# Tuning a nanobody against a Flavobacteriaceae STAS/SEC14 protein

The starting design is a nanobody (VHH) modelled against a STAS/SEC14 domain-containing protein from Flavobacteriaceae, where it sits across a loop and the neighbouring helices.

Target sequence: MIHSVYNEELKILETQFKDDVSMHDIVGYLKSFQEKTSYPRQLRTMVDARDATFSFSYKALKSFNKVKTESLKCYTIVVSAVVINSPATAAISTLYGAIARNKKYKYKVFSTHEAAVSWLEGFEFLDE

Starting nanobody: EVQLVESGGGLVQAGGSLRLSCVASGILLEDHIMAWYRQPPGNERDWVATIIADLTAYADSVKGRFTVSRDNAKNTLYLQMNSLEPEDTATYYCWDFGTRIWGQGTLVTVSS

Computed backbone of the complex, before any changes:
């Protein structure tokens, strides 16, 4: 399950991945994200994946990159903090970041919600 | 009918080396995210290493000593373990992230 709420107080799009999350679920989320016109074009987002279980192949992950790139086309920059409390899942997320580099997408993995929020609040959008 | 079969475990002196193998059937390892885990006696399974394509990541406790690799022609995952310590004693498991299937494990015992 994937659920998103824009937090107006923090100016952060908060997304939770919970329970079994398939590649199909993530693709559906990215398509809805692409179509959202009310989000800031310089977007701070937090993805909490601590309660999620993933099951997809590397082959599926490669095709996912095209969908991810398309989802970002109407944004200037998206800064994403991902909260993961498992070393194994954190390693997969970090390695994926190295495979799926994108100029419009800044990405960092955290083990706690507090660290993720602190990093997002301190992030400075330098280039337009 | 995905199967993962580990081998290469055994008894080794501290400071020694072993190479573990994991032969896969029912999947092509090059298309999958593969990992090694270990379960010390009386403890939970701990993550050891992950390989995606040609990229690898390691638990802090094994960095610099262990190397994960894959031979696509043999559809086999390897774990090269060097500078072994008694705390490396565990049953080692091969794991496929996509199917969530475990091998049956291979026991490594490191004597001091």
């Amino acid at each position: 399950m994937i659920h998103s709420v824009y937090n107006e107080e923090l100016k952060i799009l908060e997304t939770q991945f919970k329970d079994d999350v398939s590649m199909h679920d993530i693709v559906g989320y990215l398509k809805s994200f692409q179509e959202k016109t009310s989000y800031p074009r310089q977007l701070r987002t937090m993805v909490d994946a601590r309660d999620a279980t993933f099951s997809f192949s590397y082959k599926a992950l490669k095709s996912f990159n095209k969908v991810k790139t398309e989802s970002l086309k109407c944004y200037t920059i998206v800064v994403s903090a991902v909260v993961i409390n498992s070393p194994a899942t954190a390693a997969i997320s970090t390695l994926y970041g190295a495979i799926a580099r994108n100029k419009k997408y800044k990405y960092k993995v955290f083990s706690t919600h507090e660290a993720a929020v602190s990093w997002l609040e301190g992030f400075e959008f330098l280039d337009e | 009918e995905v199967q993962l079969v580990e081998s290469g475990g055994g008894l080794v002196q501290a400071g020694g080396s072993l190479r573990l193998s994991c032969v896969a059937s029912g999947i092509l390892l090059e298309d999958h995210i593969m990992a090694w885990y270990r379960q010390p006696p009386g403890n939970e399974r701990d993550w050891v290493a992950t390989i995606i394509a040609d990229l690898t990541a390691y638990a802090d406790s094994v960095k610099g000593r262990f190397t994960v690799s894959r031979d696509n022609a043999k559809n086999t995952l390897y774990l090269q373990m060097n500078s072994l310590e008694p705390e490396d004693t565990a049953t080692y498991y091969c794991w496929d992230f996509g199917t969530r299937i475990w091998g049956q494990g291979t026991l490594v015992t490191v004597s001091s």

Numbering is sequential along each chain, with no antibody scheme. In CDR1, Asp31 makes backbone-to-backbone hydrogen bonds with target Tyr58 and Lys59, while Ile33 rests against target Phe56, Tyr58 and Ile92. In CDR2, Ile52, Ala53, Leu55 and Ala57 together cover target Tyr58, Ile92, Leu95 and Ile99. Framework Trp47 lies on target Pro87, Ala88 and Ala91. In CDR3, Phe97 meets the target's Phe54, Ser55, Phe56 and Ile92, and Arg100 hydrogen-bonds to the backbone of that Phe54.

All structures and binding outcomes here are computed, and none is measured. Each candidate is built from and compared with the best design so far, called the reference.

## T50P

With T50P in CDR2, predicted affinity decreases. Thr50 only grazes target Ile92 and Leu95, and the proline version has no reliable pose to compare. Proline restricts the backbone and lacks an amide hydrogen, so it may disturb the strand here. The starting design remains the reference.

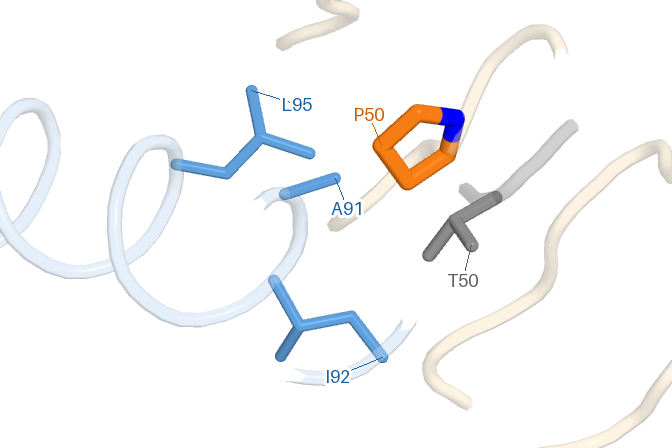
T50P beside target Ala91, Ile92 and Leu95, with the old side chain gray, the new one orange and target residues blue. The close-ups each come from a single predicted structure, whose polar contacts are dashed; some don't hold up in repeat predictions, and the text doesn't count them.

## T50L

The T50L candidate is predicted to bind more tightly. Leu50 settles against target Ile92, which threonine hardly reaches, while binder Ile52 gives up its own contact with that residue. A longer, nonpolar side chain plausibly suits this greasy helix face better. T50L is carried forward.

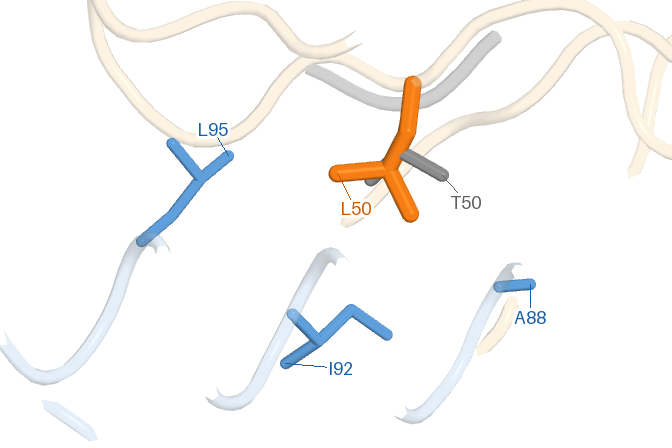
T50L with target Ala88, Ile92 and Leu95.

## I52V

Predicted affinity decreases with I52V. In CDR2, Ile52 spans target Tyr58, Leu95 and Ile99, whereas valine keeps only the first two. Being a carbon shorter, it probably covers less hydrophobic surface and gains nothing in return. Ile52 stays.

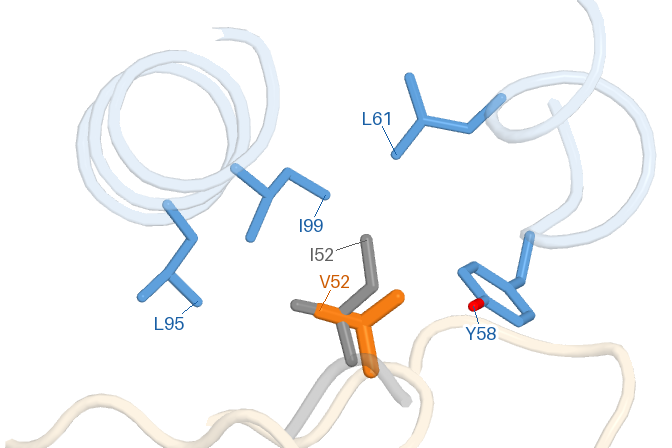
I52V with target Tyr58, Leu61, Leu95 and Ile99.

## I33P

I33P, in CDR1, brings a large decrease in predicted affinity. Ile33 bridges the target's loop and helices through Phe56, Tyr58 and Ile92, and the proline candidate cannot be placed with confidence. Lost packing and a distorted backbone could both contribute, and the swap is dropped.

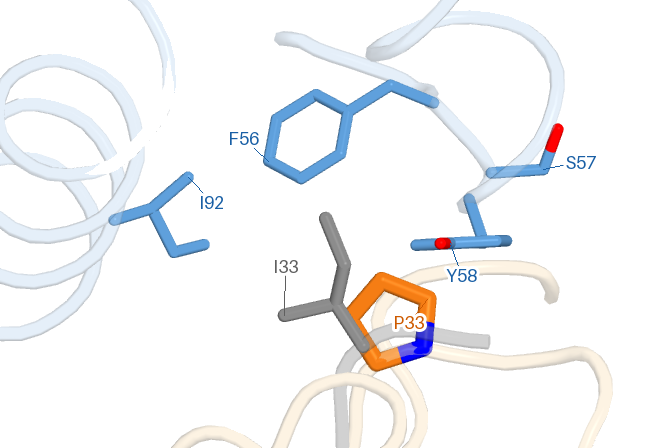
I33P with target Phe56, Ser57, Tyr58 and Ile92.

## H32E + I52M

With H32E + I52M, predicted affinity increases. Met52 keeps target Tyr58 and Leu95 and trades Ile99 for Leu61, perhaps because its flexible, unbranched chain reaches where isoleucine and valine cannot. In CDR1, His32 skims target Tyr58, and Glu32 is similarly peripheral to Ser57 and Tyr58. Binder Ile33 also picks up target Ser57. Neither swap is tested alone, so the credit belongs to the pair, and both enter the reference.

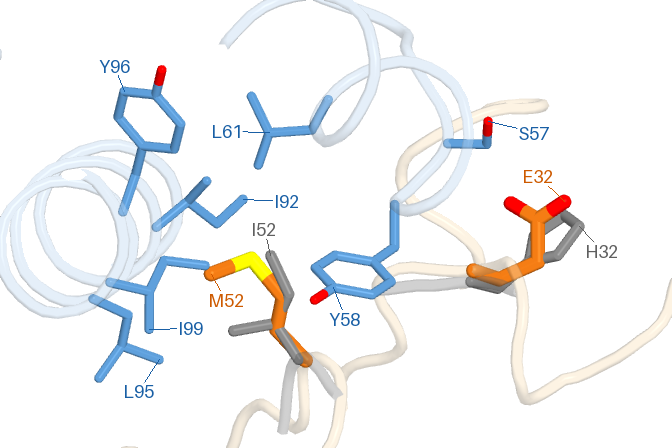
H32E + I52M with target residues including Ser57, Tyr58, Leu61, Leu95 and Ile99.

## L55V + A57F + G98L

The L55V + A57F + G98L candidate is predicted to bind far more weakly. In the reference, Leu55 covers target Leu95 and Ile99, Ala57 brushes target Ala91 and Leu95, and CDR3's Gly98 lies just off the target loop. No trustworthy pose emerges. Shrinking one side chain while enlarging two could cause both a gap and crowding, but the effects cannot be separated. None is kept.

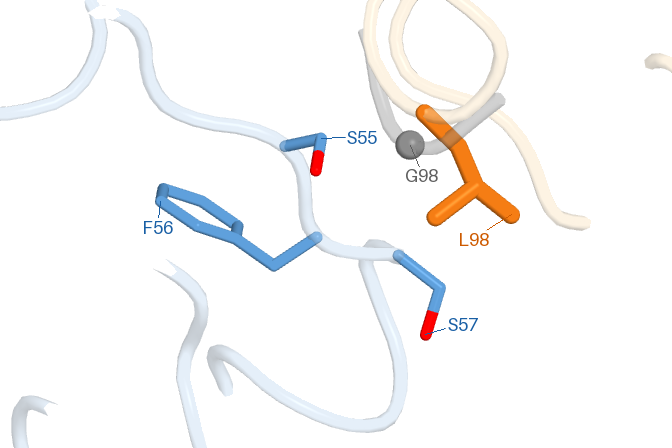
G98L with target Ser55, Phe56 and Ser57.

## A53L + F97V

Predicted affinity decreases sharply for A53L + F97V. Leu53 touches target Tyr58 as alanine does, but Val97 retains only target Ile92, losing Phe54 and Phe56. Binder Arg100 also exchanges its hydrogen bond to the target's Phe54 backbone for a salt bridge with target Asp20. The loosened hold on the loop is a likely cause, though Leu53 may contribute. The reference stands.

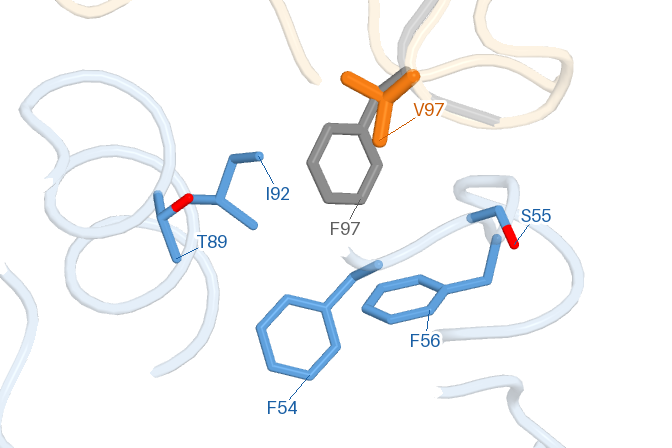
F97V with target Phe54, Ser55, Phe56, Thr89 and Ile92.

## D31Y + A57M + F97N

Combining D31Y + A57M + F97N greatly decreases predicted affinity. Without a dependable pose, only the old contacts offer clues. Asparagine is a small, polar substitute for a ring lying against target Phe54, Phe56 and Ile92. Binder Asp31 hydrogen-bonds through its backbone, which tyrosine could also do in principle, and Ala57 makes little contact, but extra bulk at either could matter. All three are discarded.

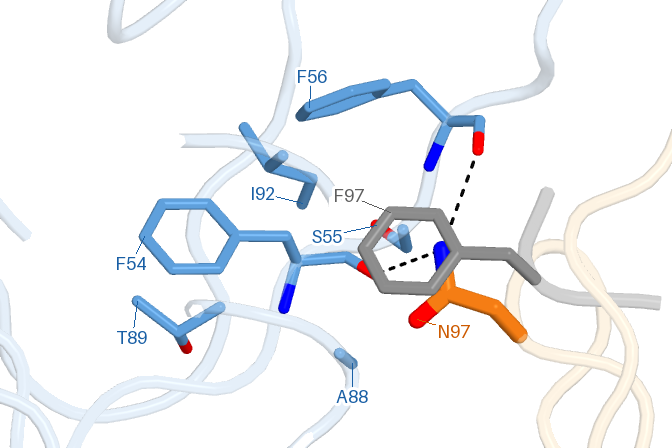
F97N with target residues including Phe54, Phe56 and Ile92.

## I33F + L55A + F97L

The nanobody is predicted to bind much more weakly with I33F + L55A + F97L, and its placement becomes uncertain. Ile33 and Phe97 share target Phe56 and Ile92, while Leu55 covers target Leu95 and Ile99. All the replacements are nonpolar, which suggests that size and shape matter as well as hydrophobicity. The reference is unchanged.

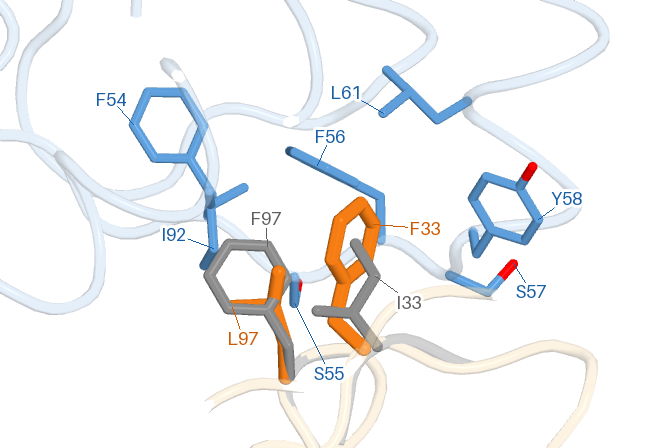
I33F + F97L with target residues including Phe54, Phe56, Tyr58 and Ile92.

## D31F + L50K + L55S

D31F + L50K + L55S gives a steep decrease in predicted affinity and no convincing pose. The two leucines that cover target Ile92, Leu95 and Ile99 become charged or polar, probably a poor match for that surface. Phenylalanine also removes a negative charge beside target Lys59. No single swap can be blamed, and none is retained.

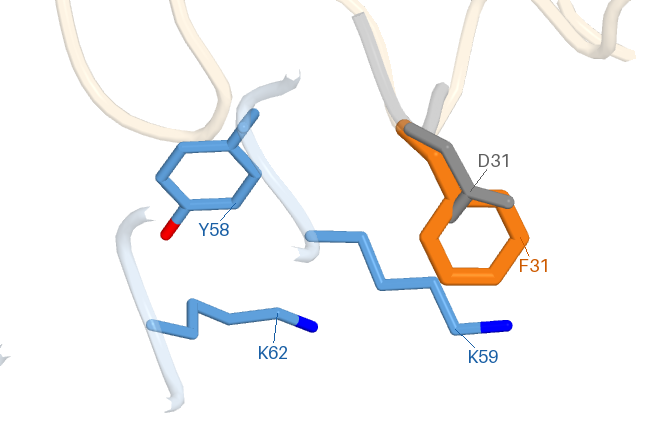
D31F laid onto the earlier design's pose, with target Tyr58, Lys59 and Lys62.

## L50G

With L50G alone, predicted affinity decreases greatly. Gly50 loses leucine's contact with target Ile92 and only skims Leu95. Binder Ala57 now rests on that Leu95, evidently without making up the difference. This supports a need for nonpolar bulk at position 50, although glycine's flexibility may also hurt. Leu50 stays.

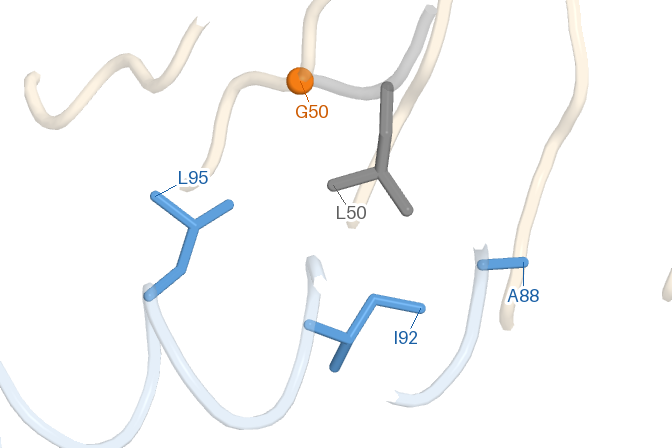
L50G with target Ala88, Ile92 and Leu95.

## L50R + A53L

The L50R + A53L pair is predicted to bind far more weakly, and the complex cannot be modelled reliably. Arginine would bring a long, charged chain to where Leu50 meets target Ile92, and Leu53 would add bulk beside target Tyr58. Burying a charge is a plausible penalty, but it is not isolated here. Both swaps are dropped.

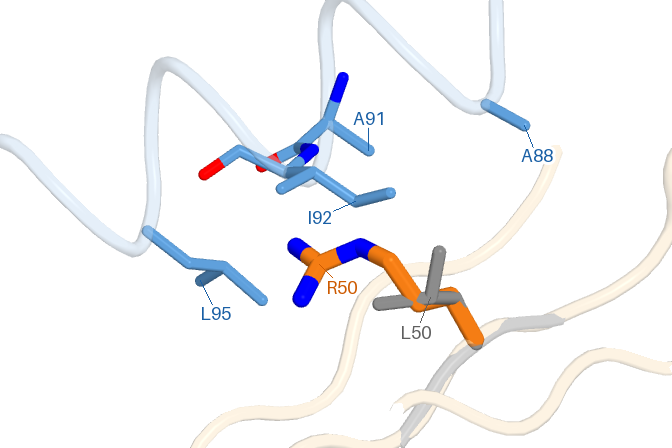
L50R laid onto the earlier design's pose, with target Ala88, Ala91, Ile92 and Leu95.

## G98S

G98S leaves predicted affinity essentially unchanged. Gly98 only brushes target Ser55, Phe56 and Ser57, whereas serine sits against the last two. There seems to be room for a small side chain, but the added contact brings no clear benefit. The reference keeps Gly98.

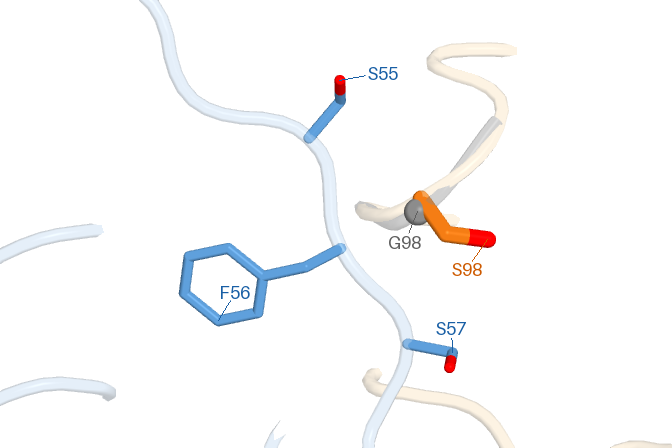
G98S with target Ser55, Phe56 and Ser57.

## E32N + I33V + L50F

A large decrease in predicted affinity follows E32N + I33V + L50F. The pose is too uncertain to assign new contacts. Valine shortens a side chain that touches target Phe56, Ser57, Tyr58 and Ile92, phenylalanine may be too bulky for leucine's place on that Ile92, and asparagine removes a peripheral charge. Any of these could contribute, and the reference holds.

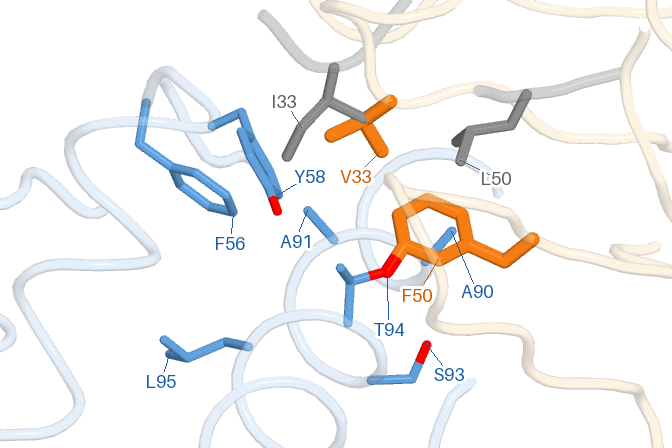
I33V + L50F with target residues including Phe56, Tyr58, Ala91 and Leu95.

## G98E

The G98E candidate is predicted to bind much more weakly, with no well-defined pose. Glycine and serine both fit beside target Phe56 and Ser57, so glutamate is probably too large, or too costly to pull out of water, this close to the loop. It is not kept.

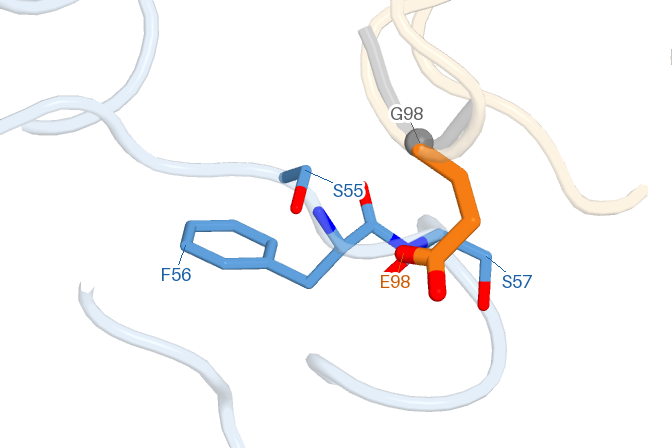
G98E laid onto the earlier design's pose, with target Ser55, Phe56 and Ser57.

## A53G + L55W + G98S

Predicted affinity increases with A53G + L55W + G98S. Trp55 meets the same target Leu95 and Ile99 as leucine, but offers a broader surface. Gly53 eases off target Tyr58, and Ser98 again lies against target Phe56 and Ser57. Since G98S alone is neutral, the gain probably involves one or both CDR2 swaps, possibly in concert with serine. All three are carried forward.

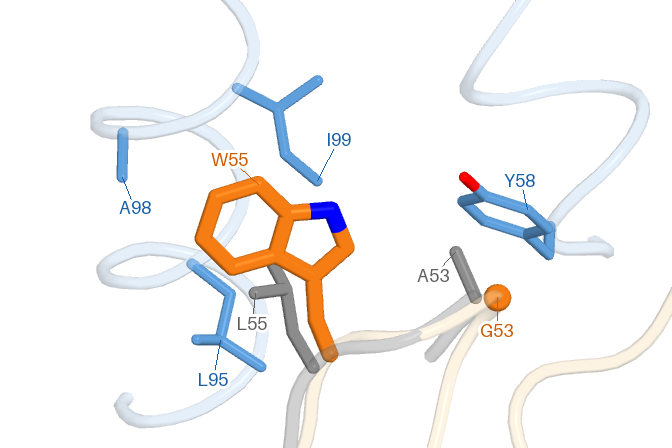
A53G + L55W with target Tyr58, Leu95, Ala98 and Ile99.

## F97Q

F97Q sharply decreases predicted affinity. Glutamine forms hydrogen bonds to the backbone of target Phe54 and Phe56, replacing the ring's packing against Phe54, Ser55, Phe56 and Ile92. Those bonds apparently cannot repay the lost aromatic contact, perhaps because polar groups must give up bonds to water to make them. Phe97 stays.

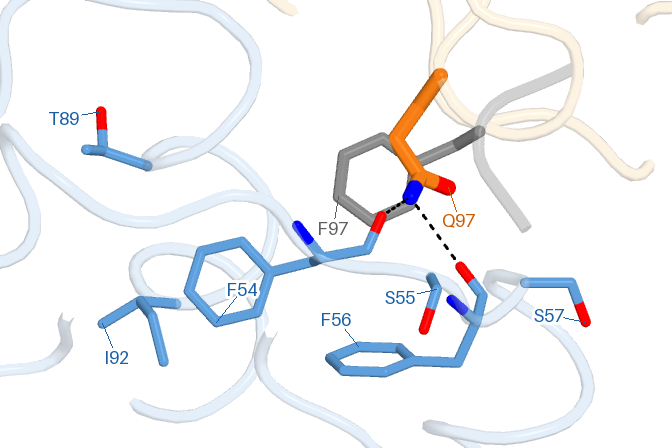
F97Q with target residues including Phe54, Ser55, Phe56 and Ile92.

## E32D + G53A

With E32D + G53A, the nanobody is predicted to bind far more weakly and has no credible pose. Glu32 only grazes target Ser57 and Tyr58, Gly53 hardly reaches that tyrosine, and earlier references accommodate Ala53. The contacts do not explain this result. Neither swap is adopted.

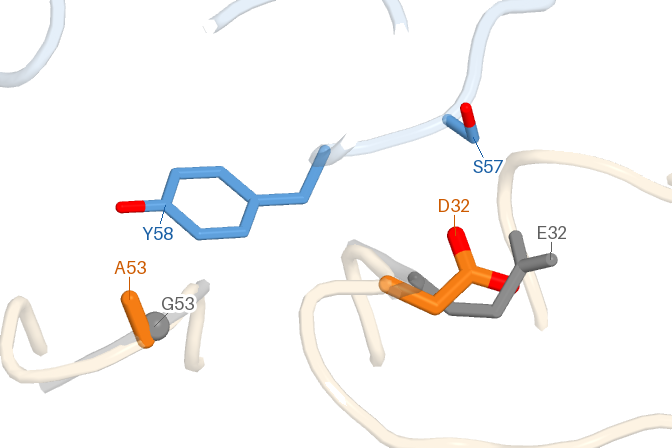
E32D + G53A laid onto the earlier design's pose, with target Ser57 and Tyr58.

## The final design: H32E + T50L + I52M + A53G + L55W + G98S

The best design overall carries these six swaps. It is predicted to bind far more tightly than the start, and its interface is modelled with confidence.

Final nanobody: EVQLVESGGGLVQAGGSLRLSCVASGILLEDEIMAWYRQPPGNERDWVALIMGDWTAYADSVKGRFTVSRDNAKNTLYLQMNSLEPEDTATYYCWDFSTRIWGQGTLVTVSS

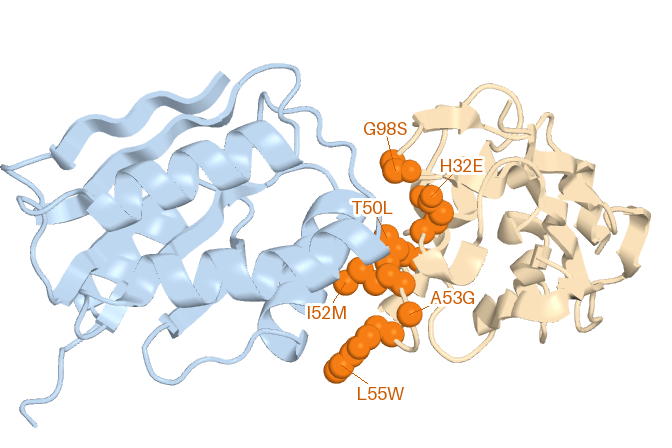
The whole final complex, with the target pale blue, the binder pale orange and side chains that differ from the start as orange spheres.

## What this target wants from a binder

The predictions favor closely fitted nonpolar side chains over the target's Phe54, Phe56, Tyr58, Ile92, Leu95 and Ile99. Single swaps give the clearest support for an aromatic Phe97 and an aliphatic Leu50 on the binder. Ile33 also looks central, although only proline is tested there alone. A flexible Met52 and a broad Trp55 are favored in combinations, the first with Glu32 and the second with Gly53 and Ser98. Position 98 does best small, as glycine or serine.

The binder's Asp31 and Arg100 supply hydrogen bonds to the target backbone in both the starting and final models, and Trp47 covers the helix around target Ala88, though none of these contributions is isolated.

The predictions argue against proline at binder positions 33 and 50, glycine at 50, a shorter chain at 52, glutamate at 98, and trading the ring at 97 for hydrogen bonds. Positive charge at 50 also looks unfavorable, on the weaker evidence of combined swaps.